# Fitting a minibinder to a DUF1851 protein

The surface this binder covers, on a DUF1851 domain-containing protein from Schumannella, combines a helix bearing exposed leucines with a neighboring strand and a proline-containing loop. The binder, 64 residues long, meets it with its first and third helices.

Target sequence: MPQIPDFVPAAPVPAATIERYRGRIPDPVLAVWQSQGFGDGVGGWLKVIDPDLTIERLGDALPAPGLIPLFATALADIVVWDEARQKSRVLLYRYGRVDPFATNFDLAIGDLSDPEALAEDWLWEPFPAVVARLGRPAYADAFMYVPLLALGGPESPDHLDTGDLLTHVQLITQLAGPLQYV

Starting binder: MLSEEQRRILELLEGEMKHLEKSGDEEDQKLYEEVKKEYEEFKKTGDAEVFEKILEIFRERIRR

A model of the two together, with the target as the first chain:
């Protein structure tokens, strides 16, 4: 059973939350909730997030109804499970884009130990430099470009700074409008 | 009066303003001056309509 490496727990997933999502989200993700909880791993790159809190906080910043947010990255990307379509997407707010994501979460979680998979599949390239400079972000925080890429800011890890992850997603949505969900 | 969420967004916008102020780019300086005018009025009044004007200024820059 794959687990998220270098995991720092933030909170256990309540039993009621596990039962509410049982059979609705991919089994490997539910297994992570049961064995590891909410928290972050991969040196702070990947966060296992509370879908109910995230839906409540983001509202219309989630680009379609019925999306279940399962993970976030330290660059404020959000991996969602699309329950109606039975597939996942990554919401790349930093780029204003929605990409397809894994169909097999056992493999996606297992690949978190592989540096080539992180570079190719997770778009994590600026993270090693910024985390070396600023330290592992707190569970609620992410690194965000200042100025935003949408405002014309350079895409350089030297321009990343720490701030509240969900507020950053809301800011981008307020300024750039909703992501196009396909 | 701003919601808690709007106050958090404003803090991030203050970071954007700080960068614009230091920029050597002429268009960034124009943007800064326009935002600064509304931000100073917001500081005096706390008026949520002025906060929305700040957002619109940034939105217009992004739409260019």

Every structure and outcome here is computed, and none is measured. Each trial changes the binder and is compared with the template, the best design up to that point.

## Trial 1: G15M

Gly15, in the binder's first helix, only grazes the target's Val146. What happens to binding with G15M?

Binding probably improves, and the variant becomes the template. Met15 reaches the target's Met144 and Asp161. It likely covers surface that glycine leaves bare, and methionine also favors a helix more than glycine does.

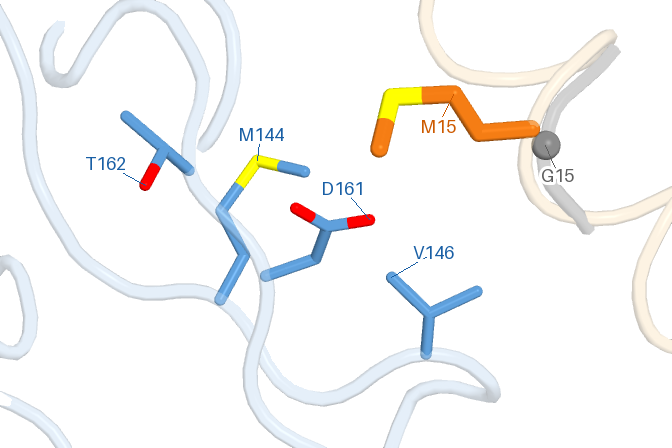
G15M beside the target's Met144, Val146 and Asp161, with the old residue gray, the new one orange and the target blue. Each close-up shows one of several predicted models, with close polar atoms joined by dashes; the text goes by what most predictions agree on, which may be fewer bonds.

## Trial 2: L13E/L55M

Leu13 rests against the target's Leu171, and Leu55, in the third helix, against its Leu175. Is weaker binding predicted for L13E/L55M?

Yes, much weaker binding is predicted. Glu13 still meets Leu171, while Met55 hardly reaches Leu175. A charge against a leucine and looser packing could each be costly.

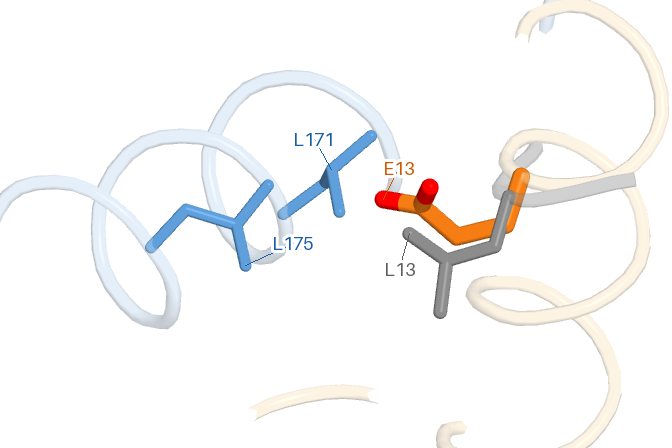
L13E with the target's Leu171 and Leu175.

## Trial 3: L12W/F58Y

Leu12 nestles among the target's Met144, Thr167, His168 and Leu171; Phe58 covers its Leu151 and Leu175. True or false: L12W/F58Y binds about as well as the template?

False; it is predicted to bind far worse. Trp12 keeps only Leu171 and picks up Leu175, suggesting that it cannot fit leucine's niche. Tyr58 retains both partners but brings a hydroxyl to a greasy patch, so either change may contribute.

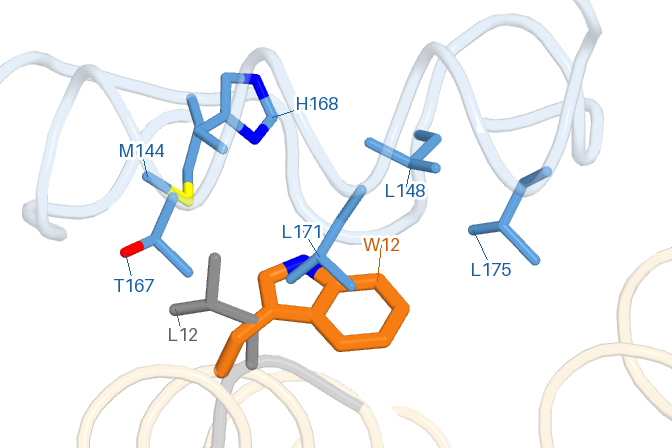
L12W with the target's Met144, Thr167, His168, Leu171 and Leu175.

## Trial 4: I9R/L12M

Ile9 skims the target's Thr167, Gln170, Leu171 and Gln174, near Leu12 in its niche. Does I9R/L12M enhance binding?

No, it sharply reduces predicted binding. Met12 keeps leucine's partners and adds the target's Gly163 and Asp164, while Arg9 only brushes Thr167 and Gln174. Arginine may bring a charge with nothing to pair with, though this trial cannot separate the changes.

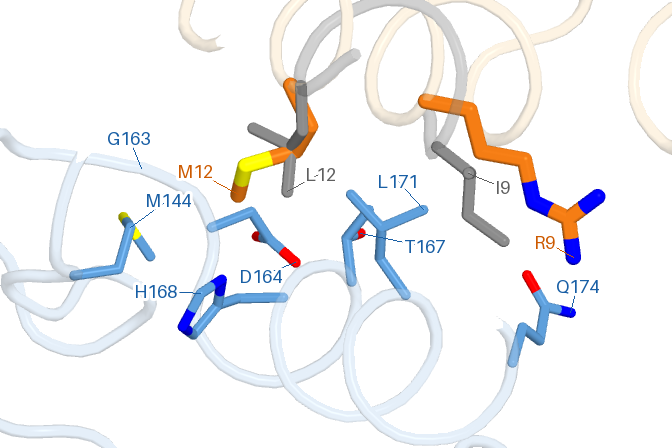
I9R/L12M with the target's Met144, Asp164, Thr167, Leu171 and Gln174.

## Trial 5: I62L

Ile62, near the end of the third helix, touches the target's Ala150, Leu151 and Leu175. What does I62L do to binding?

Binding probably deteriorates. Leu62 has the same partners, although the binder's Leu55 slips off Leu175. The contacts give no clear explanation; isoleucine's branching may simply fit better.

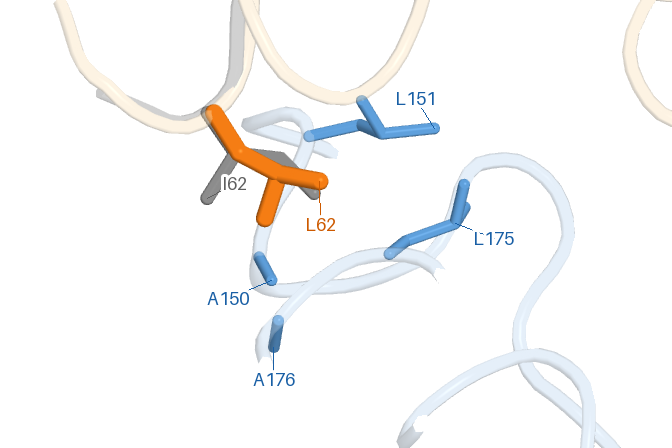
I62L with the target's Ala150, Leu151 and Leu175.

## Trial 6: F58M/I62M

Phe58 and Ile62 share the target's Leu151 and Leu175. Would one expect F58M/I62M to bind less well than the template?

Yes, far weaker binding is expected. Met58 loses Leu151, whereas Met62 keeps isoleucine's partners and adds the target's Ala176. Two flexible chains may cover this patch less snugly than a ring and a branched side chain.

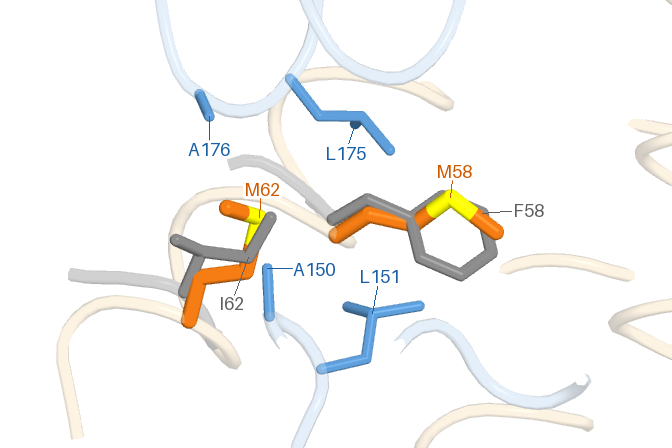
F58M/I62M with the target's Ala150, Leu151, Leu175 and Ala176.

## Trial 7: L12M/R61F

Leu12 fills its niche by the target's Met144, while Arg61 lies against the target's Leu151 and hydrogen-bonds to its backbone. True or false: L12M/R61F and the template bind about equally?

True, as modelled, and the template stays. Met12 again extends to Gly163 and Asp164; Phe61 touches Leu151 without the hydrogen bond. Unless the effects cancel, both changes are tolerated, which casts suspicion on I9R in trial 4.

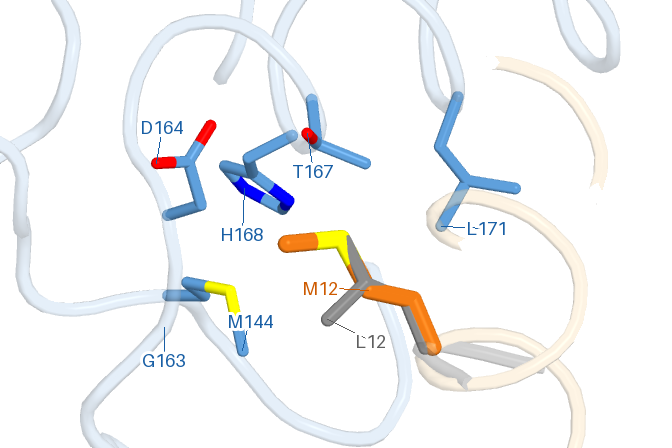
L12M with the target's Met144, Gly163, Asp164, His168 and Leu171.

## Trial 8: H19F/F42L

His19 touches the target's Val146 and Pro147, while Phe42, in the second helix, has no lasting target contact. Does H19F/F42L strengthen predicted binding?

Yes, it is predicted to, and both changes join G15M in the template. Phe19 lies against Pro147, the binder's Met15 gains the target's Val146, and Leu55 gains its Gln174. A nonpolar ring plausibly suits proline, but Leu42, still away from the target, could help indirectly.

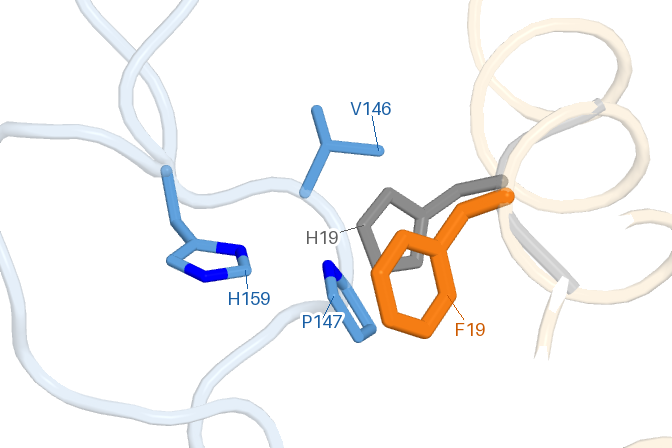
H19F with the target's Val146, Pro147 and His159.

## Trial 9: L13Y/F58V

Leu13 meets the target's Leu171, and Phe58 spans its Leu151 and Leu175. How does binding respond to L13Y/F58V?

It probably deteriorates greatly. Tyr13 trades Leu171 for Leu175; Val58 keeps both partners, but the binder's Arg61 no longer rests against Leu151. Enlarging one side chain while shrinking the other may spoil the fit around these leucines.

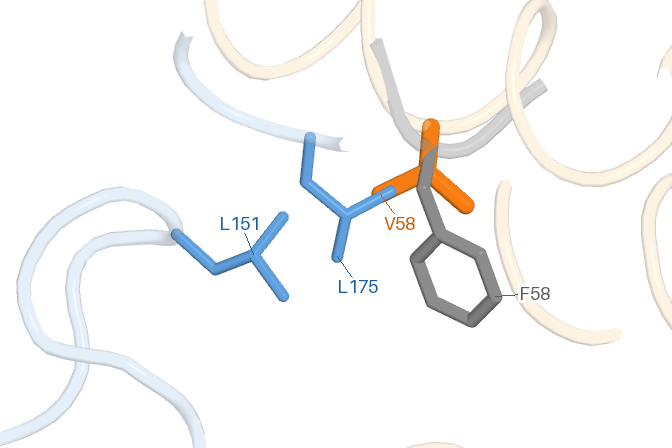
F58V with the target's Leu151 and Leu175.

## Trial 10: R8K

Arg8 touches the target's Thr167 and sits near its Arg57, another positive charge. Is weaker binding expected with R8K?

No, comparable binding is expected, so the template stands. Lys8 preserves both the contact and the like charge, which probably explains the tie. The binder's Glu5 gains a hydrogen bond to the target's Gln170 without evident benefit.

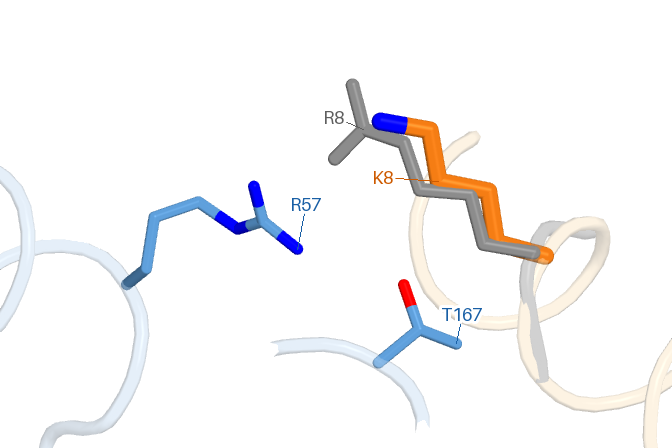
R8K with the target's Arg57 and Thr167.

## Trial 11: L12S

Leu12 bridges the target's strand at Met144 and its helix at Thr167, His168 and Leu171. True or false: L12S leaves binding about the same?

False; the variant is computed to bind worse. Ser12 makes only glancing contact with Thr167 and Leu171. A small polar side chain likely leaves the niche unfilled.

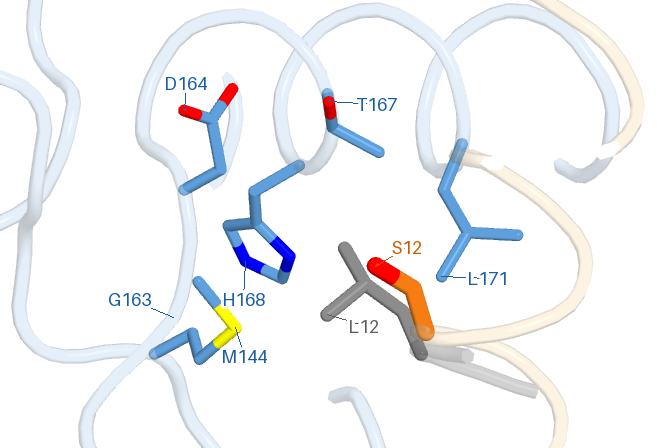
L12S with the target's Met144, Thr167, His168 and Leu171.

## Trial 12: M1G

Met1, at the binder's tip, makes no persistent contact with the target. Does M1G enhance binding?

No, predicted binding is essentially unaltered, and the change is not kept. Gly1 also stays clear of the target, so there is presumably little to gain or lose.

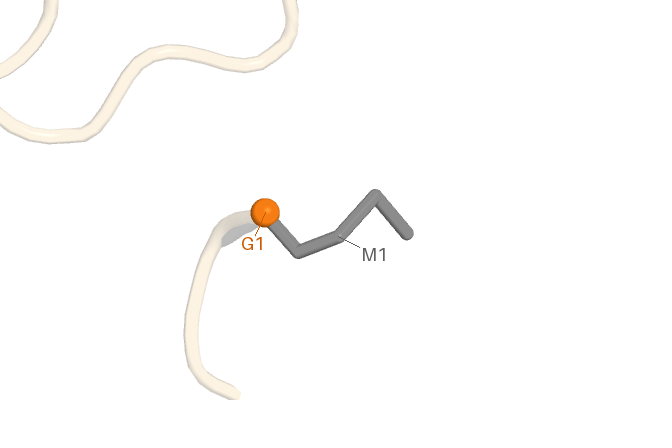
M1G, with no target residue near enough to draw.

## Trial 13: E5Q

Glu5, early in the first helix, leans on the target's Gln170. What happens to binding with E5Q?

It probably stays level, and the template is retained. Gln5 makes the same contact with a similar shape, suggesting that the negative charge matters little.

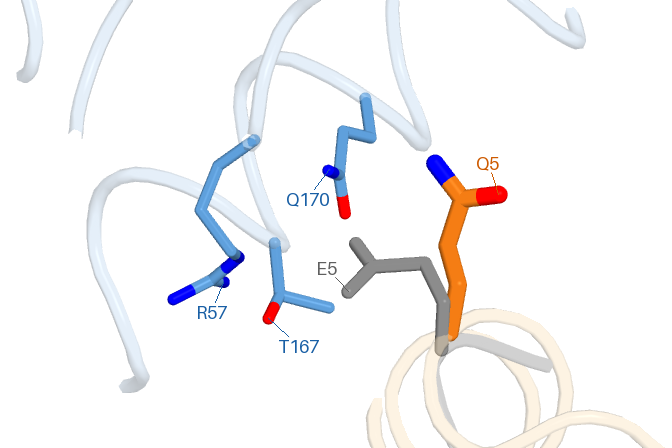
E5Q with the target's Arg57, Thr167 and Gln170.

## Trial 14: E16K

Glu16 touches the target's Pro147 and hydrogen-bonds to the backbone of its Leu148. Would one expect E16K to bind less well?

Yes, much weaker binding is expected. Lys16 instead bonds to the backbone of the target's Tyr145 and lies along Leu148 and Leu171. Glutamate can accept a hydrogen bond from a backbone NH and lysine cannot, so the likely cost is a lost anchor plus a charge among leucines.

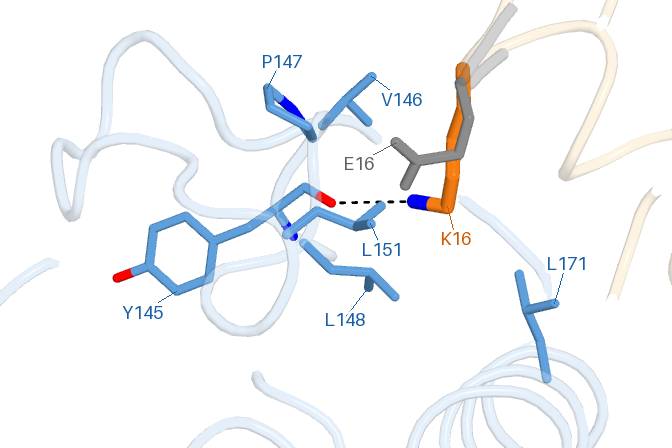
E16K with the target's Tyr145, Pro147, Leu148 and Leu171.

## Trial 15: E5D/R59Y

Glu5 contacts the target's Gln170. Arg59 hydrogen-bonds to the side chain and backbone of the target's Gln174 and touches its Leu175. True or false: E5D/R59Y roughly matches the template?

False; its predicted binding is far worse. Asp5 gains a salt bridge to the target's Arg57 and a hydrogen bond to Gln170. Tyr59 meets Leu175 and Ala176 but loses the bonds to Gln174, and the binder's Arg61 loses its bond to Leu151. These losses may outweigh the gains, though neither change is isolated.

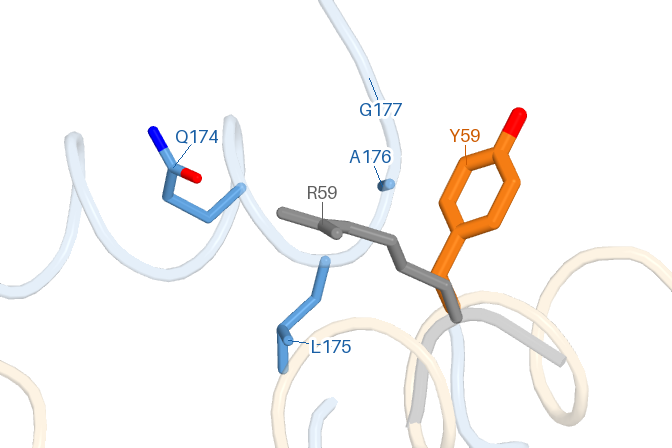
R59Y with the target's Gln174, Leu175 and Ala176.

## Trial 16: L55N

Leu55 sits against the target's Gln174 and Leu175. Does L55N improve binding?

No, it reduces modelled binding. Asn55 keeps both contacts and hydrogen-bonds to Gln174, but the binder's Arg59 loses a bond to that residue. The apparent result is one hydrogen bond traded for another, with poorer nonpolar cover for Leu175.

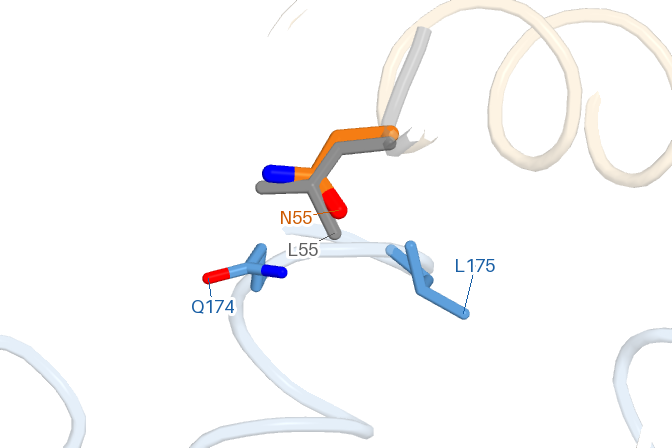
L55N with the target's Gln174 and Leu175.

## Trial 17: L12Y/M15N

Leu12 occupies its niche, and Met15 covers the target's Met144, Val146 and Asp161. What becomes of binding with L12Y/M15N?

It probably falls steeply. Tyr12 keeps leucine's partners, adds the target's Gly163 and bonds to its Asp164 backbone, while Asn15 only grazes Val146. Losing methionine's coverage fits trial 1, but tyrosine's bulk may also hurt.

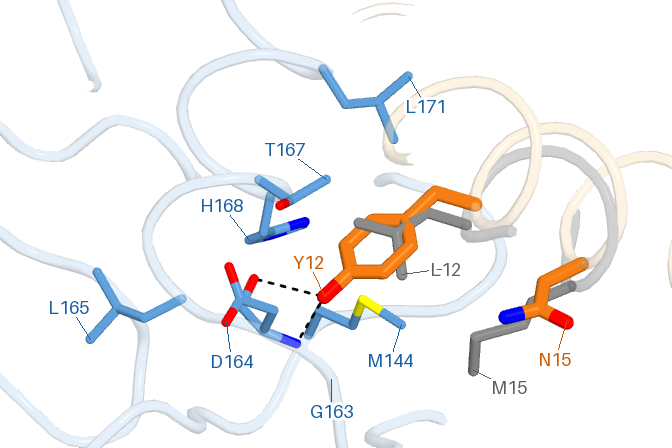
L12Y/M15N with the target's Met144, Gly163, Asp164, His168 and Leu171.

## Trial 18: I9H

Ile9 lightly touches the target's Thr167, Gln170, Leu171 and Gln174. Is weaker binding predicted for I9H?

Yes, weaker binding is predicted. His9 hydrogen-bonds to Gln170 and presses against it and Leu171, while the binder's Glu5 and Leu55 lose contact with Gln170 and Gln174, respectively. As may be true of arginine, a larger polar side chain seems to unsettle its neighbors.

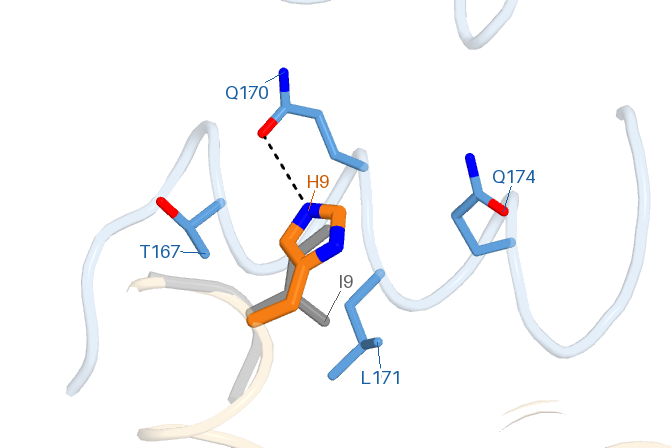
I9H with the target's Thr167, Gln170, Leu171 and Gln174.

## What this target wants

The best design is the trial 8 template, carrying G15M/H19F/F42L. It is predicted to bind far better than the starting binder, with a confidently modelled interface.

Final binder: MLSEEQRRILELLEMEMKFLEKSGDEEDQKLYEEVKKEYEELKKTGDAEVFEKILEIFRERIRR

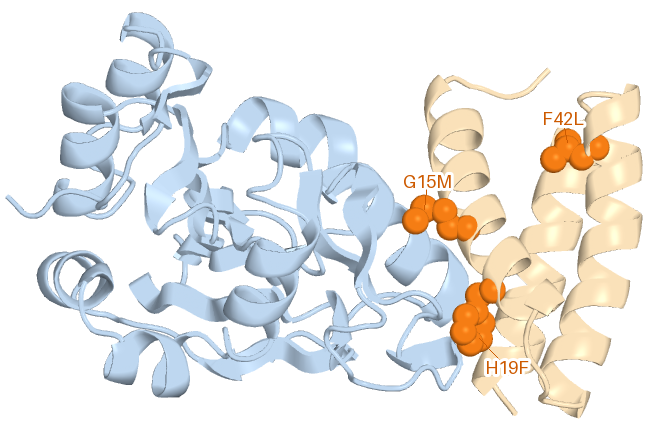
The final complex, with the target pale blue, the binder pale orange and the changed side chains as orange spheres.

On the binder's first helix, the predictions favor leucine, or perhaps methionine, at 12 in the niche by the target's His168, methionine at 15 covering its Met144, and glutamate at 16 against its Leu148 backbone. Isoleucine is preferred at 9. Leu13 and Phe19 also appear suitable, though these positions were changed only alongside others.

On the third helix, they favor Leu55, Phe58 and Ile62 covering the patch formed by the target's Leu151 and Leu175, with Arg59 bonding to its Gln174; the evidence for 58 and 59 comes only from paired changes. Binder positions 1, 5 and 8, and possibly 61, tolerate the substitutions that left predicted binding level.

The predictions argue against lysine at 16, a small polar residue at 12, and polar replacements at 9 or 55, and less certainly against large rings at 12. On this surface, they generally favor well-fitted nonpolar side chains and preserved hydrogen bonds over added polar contacts.